# Mutations in a minibinder against DarP

The target is the dual-action ribosomal maturation protein DarP from Fastidiosibacteraceae.

Target sequence: MTEEYYQDHNSDDFTEEKSRTKIKKEAHDITDFGKKLTELSEERIKKMPLDEKIIDEIIKAKSMQRIALKRQLQYIGKLMRNADLHEAYATYDGYTQKNQAEIAKIHRLEQLRDALVNDHTMKAALDKLMSDHPHTDTQQLRQLIRNHHKEVSQQNPGKSYRQIFQLLKETLG

Starting binder sequence: SDEELRRTLEQLKNQLRRAEEQRRQHQAALAEAEAIAAEGGSPSEEIREAIEYYLQEIEFWEYIISLLKRRIREVEERLAQ

Predicted complex (target, then binder):
């Protein structure tokens, strides 16, 4: 049994308890997929290789909030559990591969920026940054970090915080 | 490739020279501020703050210098292989 098996932990294999756990995990994953689909643009949702009723219910969810949204997502999940989702998963993965790489890069830059402005993590972040990118403009970076701390103390943060991100984006390329 | 390592080594040495200059400049500023503090009775809050600032900058640049020296040694060892 592997890292995913813990839906399945009570014997070699695949006891009735493991089978029930796997079914619950699969249903949860399908409901999560339904939620992800509601986050796409309406144009992309309409192009999904899904039954027209499922598409219509996903589009309806985009205008819902709070309790109504939760109920709608559960209903979408029920519809999708009775459908063949292989092509829908493949189409969704295609939409997200390019965006996912971009989002991951932005997230790394934000994590590095936040580590650099935190006194407890700054040294480790500098070590990694200078090791990976020896051309880093350390003088400008130090000045921006000091400016950020001053802006925080004046309760007006933002300018230097954004400039650190841009400097890192240029440095990491 | 050895060309990439030599280019990296040149960049690191340039960074080290700049970091050492920053340390020297702040060490000189610290010495001046300490001399002023010693001449007055009780040093002003502004002088105390300046001394603290220069000490923090010296500590920062000494850390950067230590990083650069380690990296330069590592690149030089790889070039020697």

All structures and binding effects described here are computational predictions, with no experimental measurement behind them.

## Gln15Leu/Arg18Phe/Arg71Lys

The first candidate, Gln15Leu/Arg18Phe/Arg71Lys, is a poorer predicted binder than the starting design, which remains the parent sequence. In the parent, Gln15 on helix 1 hydrogen bonds to the backbone of target Pro134 and Thr136, Arg18 has no stable partner, and Arg71 on helix 2 rests against target Ser131. The candidate cannot be placed reliably on DarP. Leucine's inability to form side-chain hydrogen bonds is a plausible cause, although the mutations are not separated here.

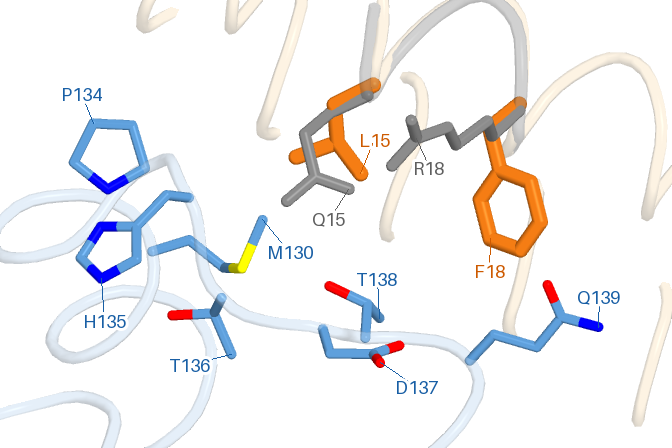
Gln15Leu/Arg18Phe laid onto the parent's pose, with old side chains gray, new ones orange, and target residues, including Pro134, Thr136 and Gln139, blue. In every panel, a dashed line is a polar contact in that particular model; only those that persist from model to model count as bonds in the text.

## Leu12Tyr

Leu12Tyr, on helix 1, gives a far better predicted binder and becomes the parent sequence. Leucine lies against target Pro134. Tyrosine keeps this contact and adds hydrogen bonds to the backbone of target Met130 and Ser131, probably because its ring can cover the proline while its hydroxyl reaches the main chain. Elsewhere, binder Gln11 now meets target Pro134, binder Gln15 hydrogen bonds to target Thr138, and binder Leu67 contacts target Met130.

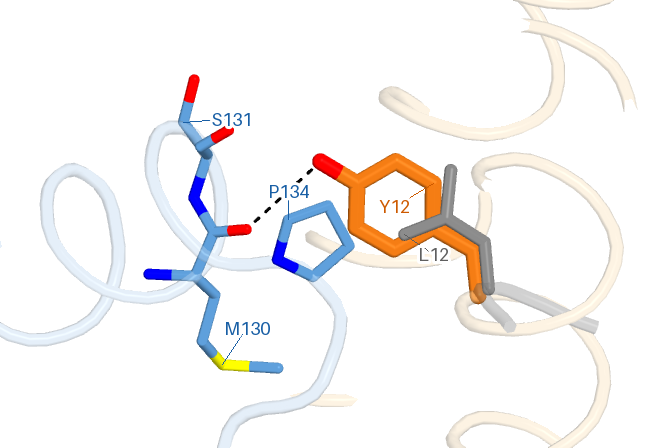
Leu12Tyr beside target Met130, Ser131 and Pro134.

## Arg71Thr

With Arg71Thr, the design is a poorer predicted binder, and the mutation is dropped. In the current parent, Arg71 forms a salt bridge with target Asp127 and leans on target Ser131. Threonine, short and uncharged, keeps neither contact. A new hydrogen bond between binder Gln56 and target Arg146 apparently fails to compensate.

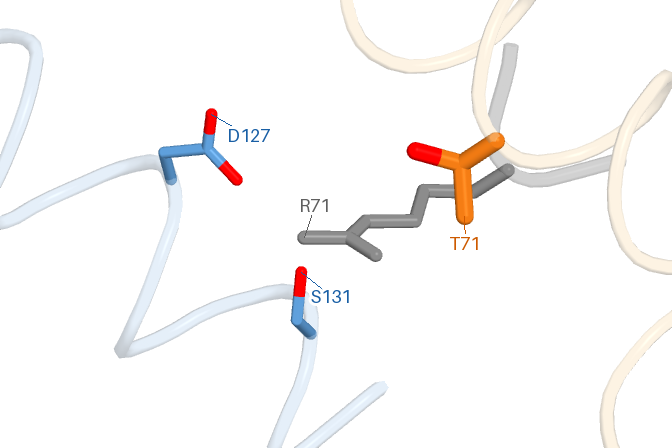
Arg71Thr with target Asp127 and Ser131.

## Gln15Tyr

The Gln15Tyr candidate is a far poorer predicted binder and is set aside. The parent's glutamine hydrogen bonds to target Thr138 and to the backbone of target Pro134 and Thr136, whereas tyrosine yields no dependable binding arrangement. Although tyrosine has a polar tip, its bulky, rigid ring probably cannot reproduce the geometry of a flexible amide.

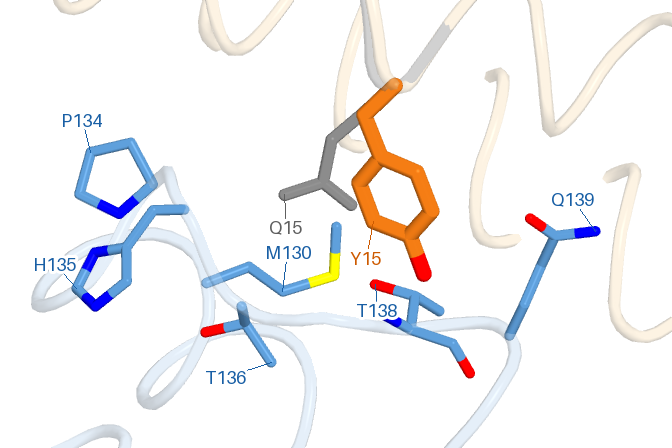
Gln15Tyr laid onto the parent's pose, near target Pro134, Thr136 and Thr138.

## Leu55Arg/Gln56Glu/Arg71Gln

Leu55Arg/Gln56Glu/Arg71Gln produces a better predicted binder, and all three helix 2 mutations enter the parent sequence. Binder position 55 has no lasting target contact before or after. Gln56 only grazes target Arg142 and Arg146, but the negatively charged Glu56 forms a salt bridge with Arg146. Binder Gln71 gives up the bridge to target Asp127 while staying against target Ser131 and hydrogen bonding to it. The new charge pair may account for the gain, but no candidate isolates it.

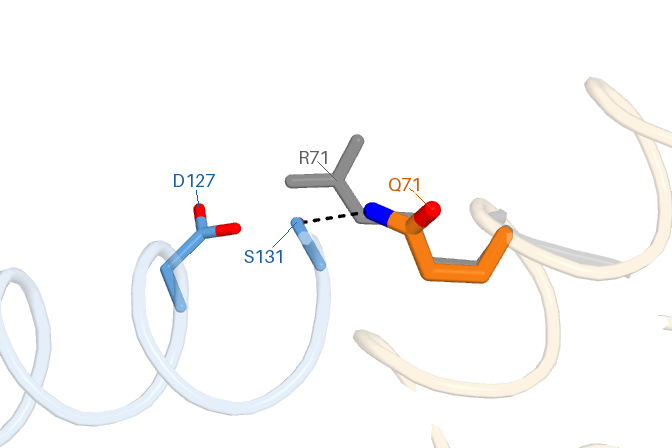
Arg71Gln next to target Asp127 and Ser131.

## Gln15Leu

On its own, Gln15Leu makes a far poorer predicted binder, so glutamine stays. Leucine is similar in size but lacks the amide that bonds to target Pro134, Thr136 and Thr138, and the modelled complex becomes uncertain. This suggests that filling the space is insufficient where the target presents backbone groups in need of polar partners.

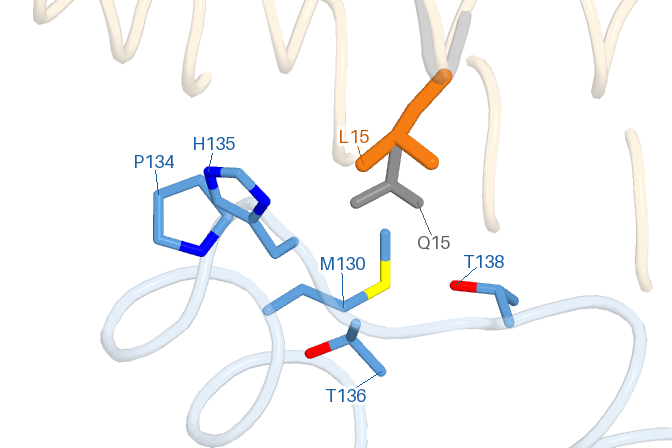
Gln15Leu superimposed on the parent's pose, with target Pro134, Thr136 and Thr138.

## Gln71Lys

A better predicted binder results from Gln71Lys, which is carried forward. Glutamine engages only target Ser131. Lysine preserves that contact and its hydrogen bond, restores the salt bridge to target Asp127, bonds to the Asp127 backbone, and lies along both Asp127 and target Met130. A flexible hydrocarbon stem ending in a positive charge seems well suited to this partly nonpolar, partly acidic patch. The gain comes despite the loss of hydrogen bonds from binder Tyr12 to target Ser131 and from binder Gln15 to target Thr138.

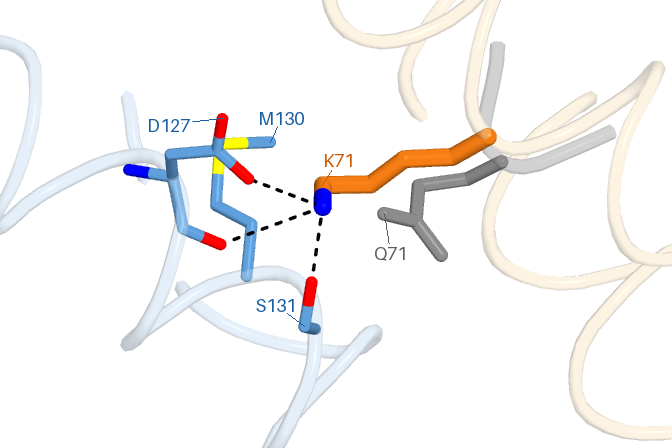
Gln71Lys among target Asp127, Met130 and Ser131.

## Tyr63Gln

Tyr63Gln, on helix 2, leaves a far poorer predicted binder and is not kept. Tyrosine lies against target Lys123 and hydrogen bonds to its backbone, while glutamine merely brushes target Met122. Binder Leu67 also loses target Met130, although binder Gln15 regains its bond to target Thr138. The ring probably supplies both a broad surface for the lysine's stem and the reach to position its hydroxyl.

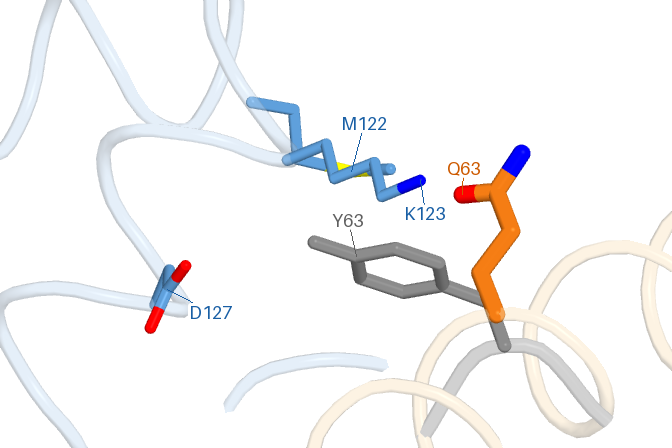
Tyr63Gln with target Met122, Lys123 and Asp127.

## Trp61Tyr

Trp61Tyr is a comparable predicted binder, and the parent sequence stands. Tryptophan on helix 2 covers target Thr138 and Gln139, whereas the smaller tyrosine touches only Gln139. Binder Phe60 and Ile64 also lose Thr138, and target Met130 exchanges its contact with Ile64 for one with binder Gln15. These losses have little overall effect, which the contacts alone do not explain.

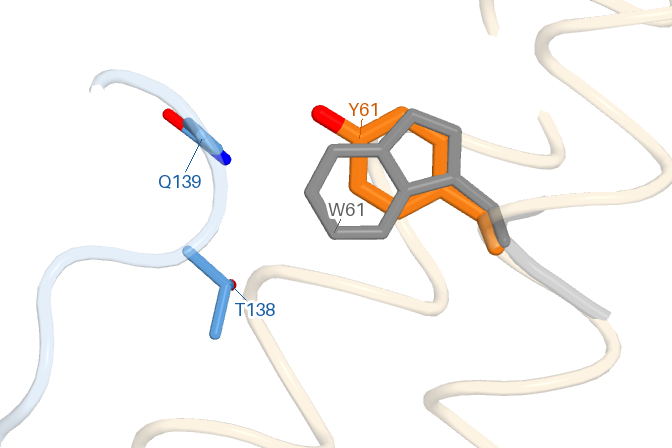
Trp61Tyr beside target Thr138 and Gln139.

## Thr8Lys/Gln11Arg/Lys71Asn

Combining Thr8Lys/Gln11Arg/Lys71Asn gives a far poorer predicted binder, which is discarded. Positions 8 and 11 on helix 1 touch target Pro134 before and after. The short, neutral Asn71, however, loses target Asp127 and only skims target Met130 and Ser131. Binder Gln22, Phe60 and Leu67 also part from target Gln139, Met122 and Met130, respectively. Losing Lys71 is the likeliest cause, though the added positive charges on helix 1 may contribute.

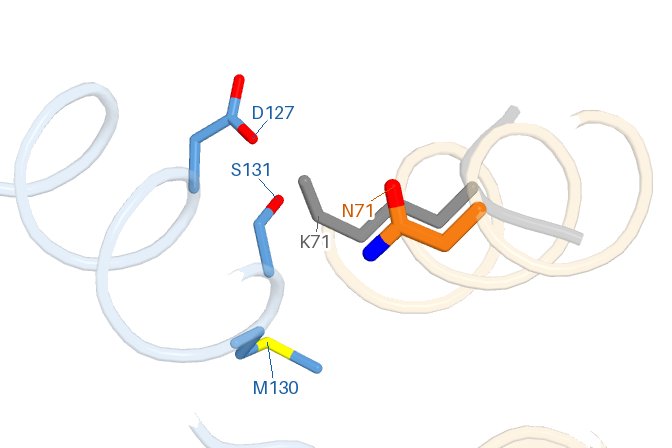
Lys71Asn with target Asp127, Met130 and Ser131.

## Tyr12His/Gln15Glu/Glu56Tyr

Tyr12His/Gln15Glu/Glu56Tyr is a far poorer predicted binder than the parent sequence, which is retained. No reliable complex emerges, so any explanation rests on the parent's contacts. His12 is shorter than the tyrosine that reaches the backbone of target Met130, charged Glu15 cannot donate hydrogen bonds to the target backbone, and Tyr56 cannot form a salt bridge with target Arg146. Their separate contributions are unknown.

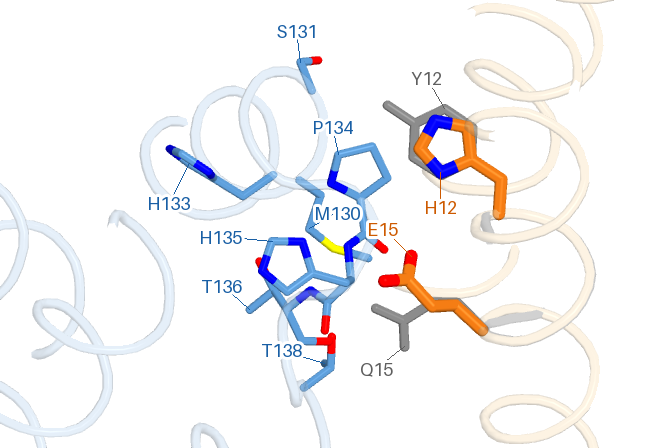
Tyr12His/Gln15Glu laid onto the parent's pose, near target Met130, Pro134 and Thr136.

## Tyr53Phe/Phe60Ile/Lys71His

The candidate carrying Tyr53Phe/Phe60Ile/Lys71His, all on helix 2, is a far poorer predicted binder and goes no further. Phe53 preserves the contact with target Arg146. Phe60 spans target Met122, Leu126, Thr138 and Arg142, but the smaller isoleucine reaches only Arg142, and binder Trp61 and Ile64 change partners. His71 hydrogen bonds to target Asp127 and touches target Ser131, without lysine's salt bridge. Reduced nonpolar coverage and the lost charge could both matter.

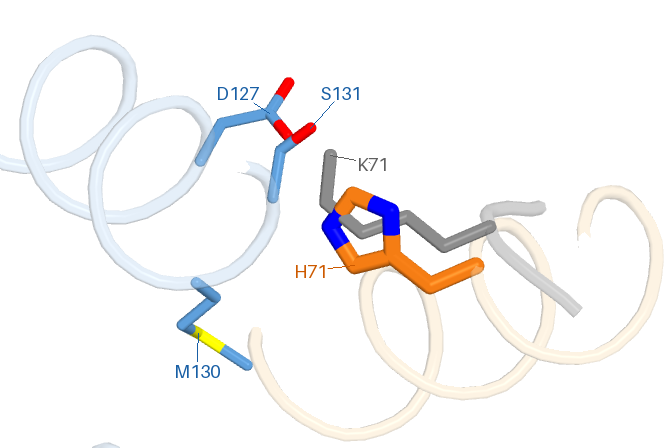
Lys71His near target Asp127, Met130 and Ser131.

## Pro43Ala

Pro43Ala yields an essentially equivalent predicted binder and is not adopted. The position lies in a binder loop, where neither residue makes a persistent contact with DarP. Proline's backbone rigidity appears to matter little to the modelled interface.

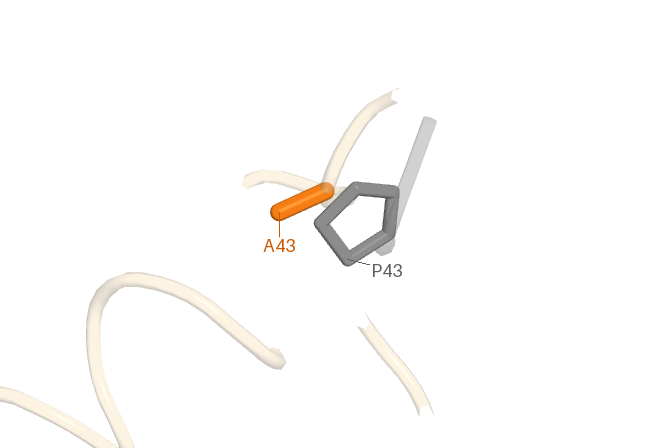
Pro43Ala, with no target residue close enough to be drawn.

## Arg6Glu/Gln15Met/Tyr63Asn

With Arg6Glu/Gln15Met/Tyr63Asn, the design is a far poorer predicted binder, and the parent sequence is unchanged. The candidate's placement on DarP is uncertain. Arg6 on helix 1 has no regular target partner to lose, but Met15 lacks the amide that bonds to target Pro134 and Thr136, and Asn63 lacks the ring that meets target Lys123. The earlier single mutations at binder positions 15 and 63 suggest that either loss could suffice.

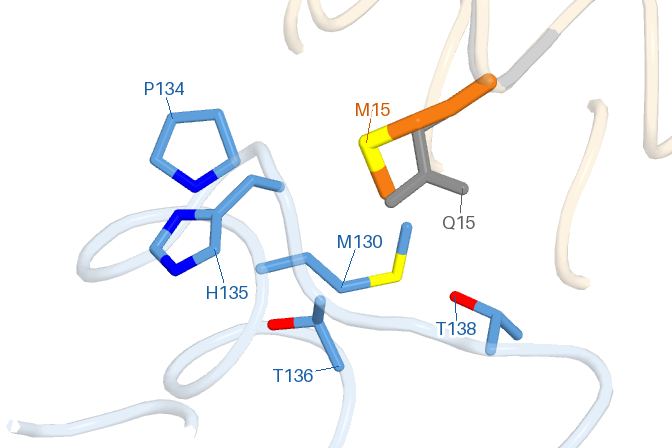
Gln15Met superimposed on the parent's pose, beside target Pro134, His135 and Thr136.

## Tyr53Asn

Tyr53Asn is neither a better nor a poorer predicted binder to any clear degree, so the parent keeps tyrosine. The ring's contact with target Arg146 gives way to a hydrogen bond with the same residue, and binder Gln15 regains its bond to target Thr138. The polar interactions may roughly offset the lost surface.

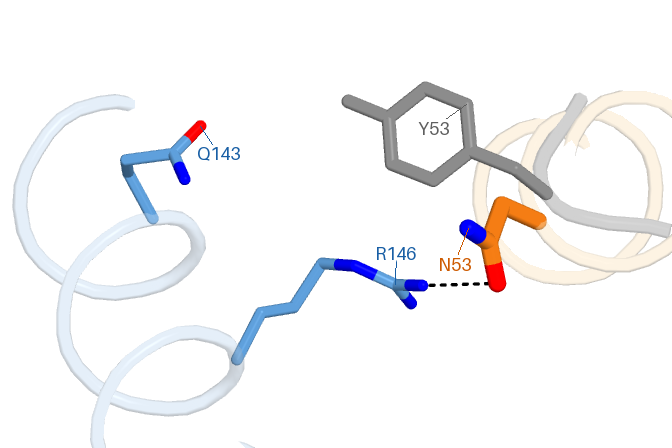
Tyr53Asn with target Gln143 and Arg146.

## Tyr12Phe/Phe60Val/Ile64Val

A far poorer predicted binder comes from Tyr12Phe/Phe60Val/Ile64Val, and none of these mutations is kept. Phe12 lacks the hydroxyl that bonds to the backbone of target Met130. The valines shrink the nonpolar face of helix 2, where Phe60 covers the patch around target Leu126 and Ile64 meets target Met130 and Thr138. The candidate has no well-defined binding mode, and the loss cannot be assigned to one mutation.

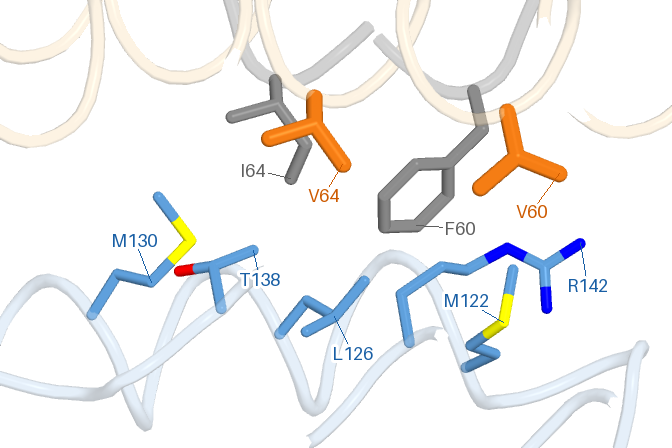
Phe60Val/Ile64Val with target Met122, Leu126, Met130, Thr138 and Arg142.

## Gln22His/Glu57Tyr/Tyr63Asp

Gln22His/Glu57Tyr/Tyr63Asp is a far poorer predicted binder and is rejected. In the parent, Gln22 on helix 1 touches target Gln139, Glu57 on helix 2 forms salt bridges with target Arg142 and Arg146, and Tyr63 engages target Lys123. The candidate cannot be positioned with confidence. Removing the charge at 57 and the ring at 63 plausibly contributes, while the effect of His22 is unresolved.

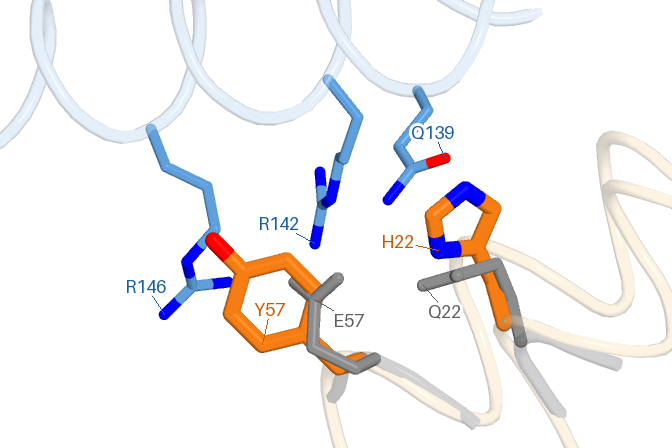
Gln22His/Glu57Tyr laid onto the parent's pose, near target Gln139, Arg142 and Arg146.

## The final design and what DarP favors

The best design is the Gln71Lys candidate, a far better predicted binder than the starting design, with a confidently modelled interface. Relative to the start, it carries Leu12Tyr/Leu55Arg/Gln56Glu/Arg71Lys.

Final binder sequence: SDEELRRTLEQYKNQLRRAEEQRRQHQAALAEAEAIAAEGGSPSEEIREAIEYYREEIEFWEYIISLLKRKIREVEERLAQ

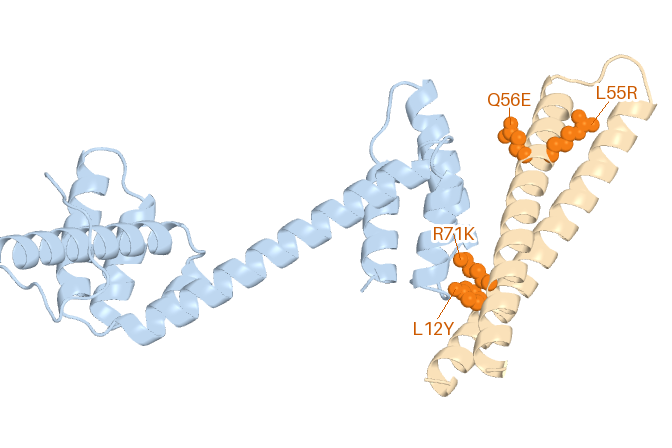
The final complex, with the target pale blue, the binder pale orange, and side chains that differ from the start as orange spheres.

On binder helix 1, the predictions favor side chains that hydrogen bond to the target backbone around Pro134. Tyrosine at 12 combines such bonding with a ring against the proline. Glutamine at 15 appears especially hard to replace, since every candidate lacking it is a poorer predicted binder.

On helix 2, they favor an aromatic and nonpolar center flanked by complementary charges. Binder Tyr63 engages target Lys123, while Phe60, Ile64, Leu67 and Leu68 together cover the target surface around Met122, Leu126, Met130 and Thr138. At one end, acidic Glu56 and Glu57 face the target's Arg142 and Arg146 pair. At the other, the long, basic Arg70 and Lys71 meet target Asp127.

Binder positions 43, 53 and 61 tolerate the single mutations tried. The clearest changes to avoid are replacing the amide at 15, removing the tyrosine at 63, and placing a short, neutral residue at 71. Shrinking positions 60 and 64 or neutralizing 56 and 57 also looks unfavorable in the predictions, though that evidence comes only from combined mutations.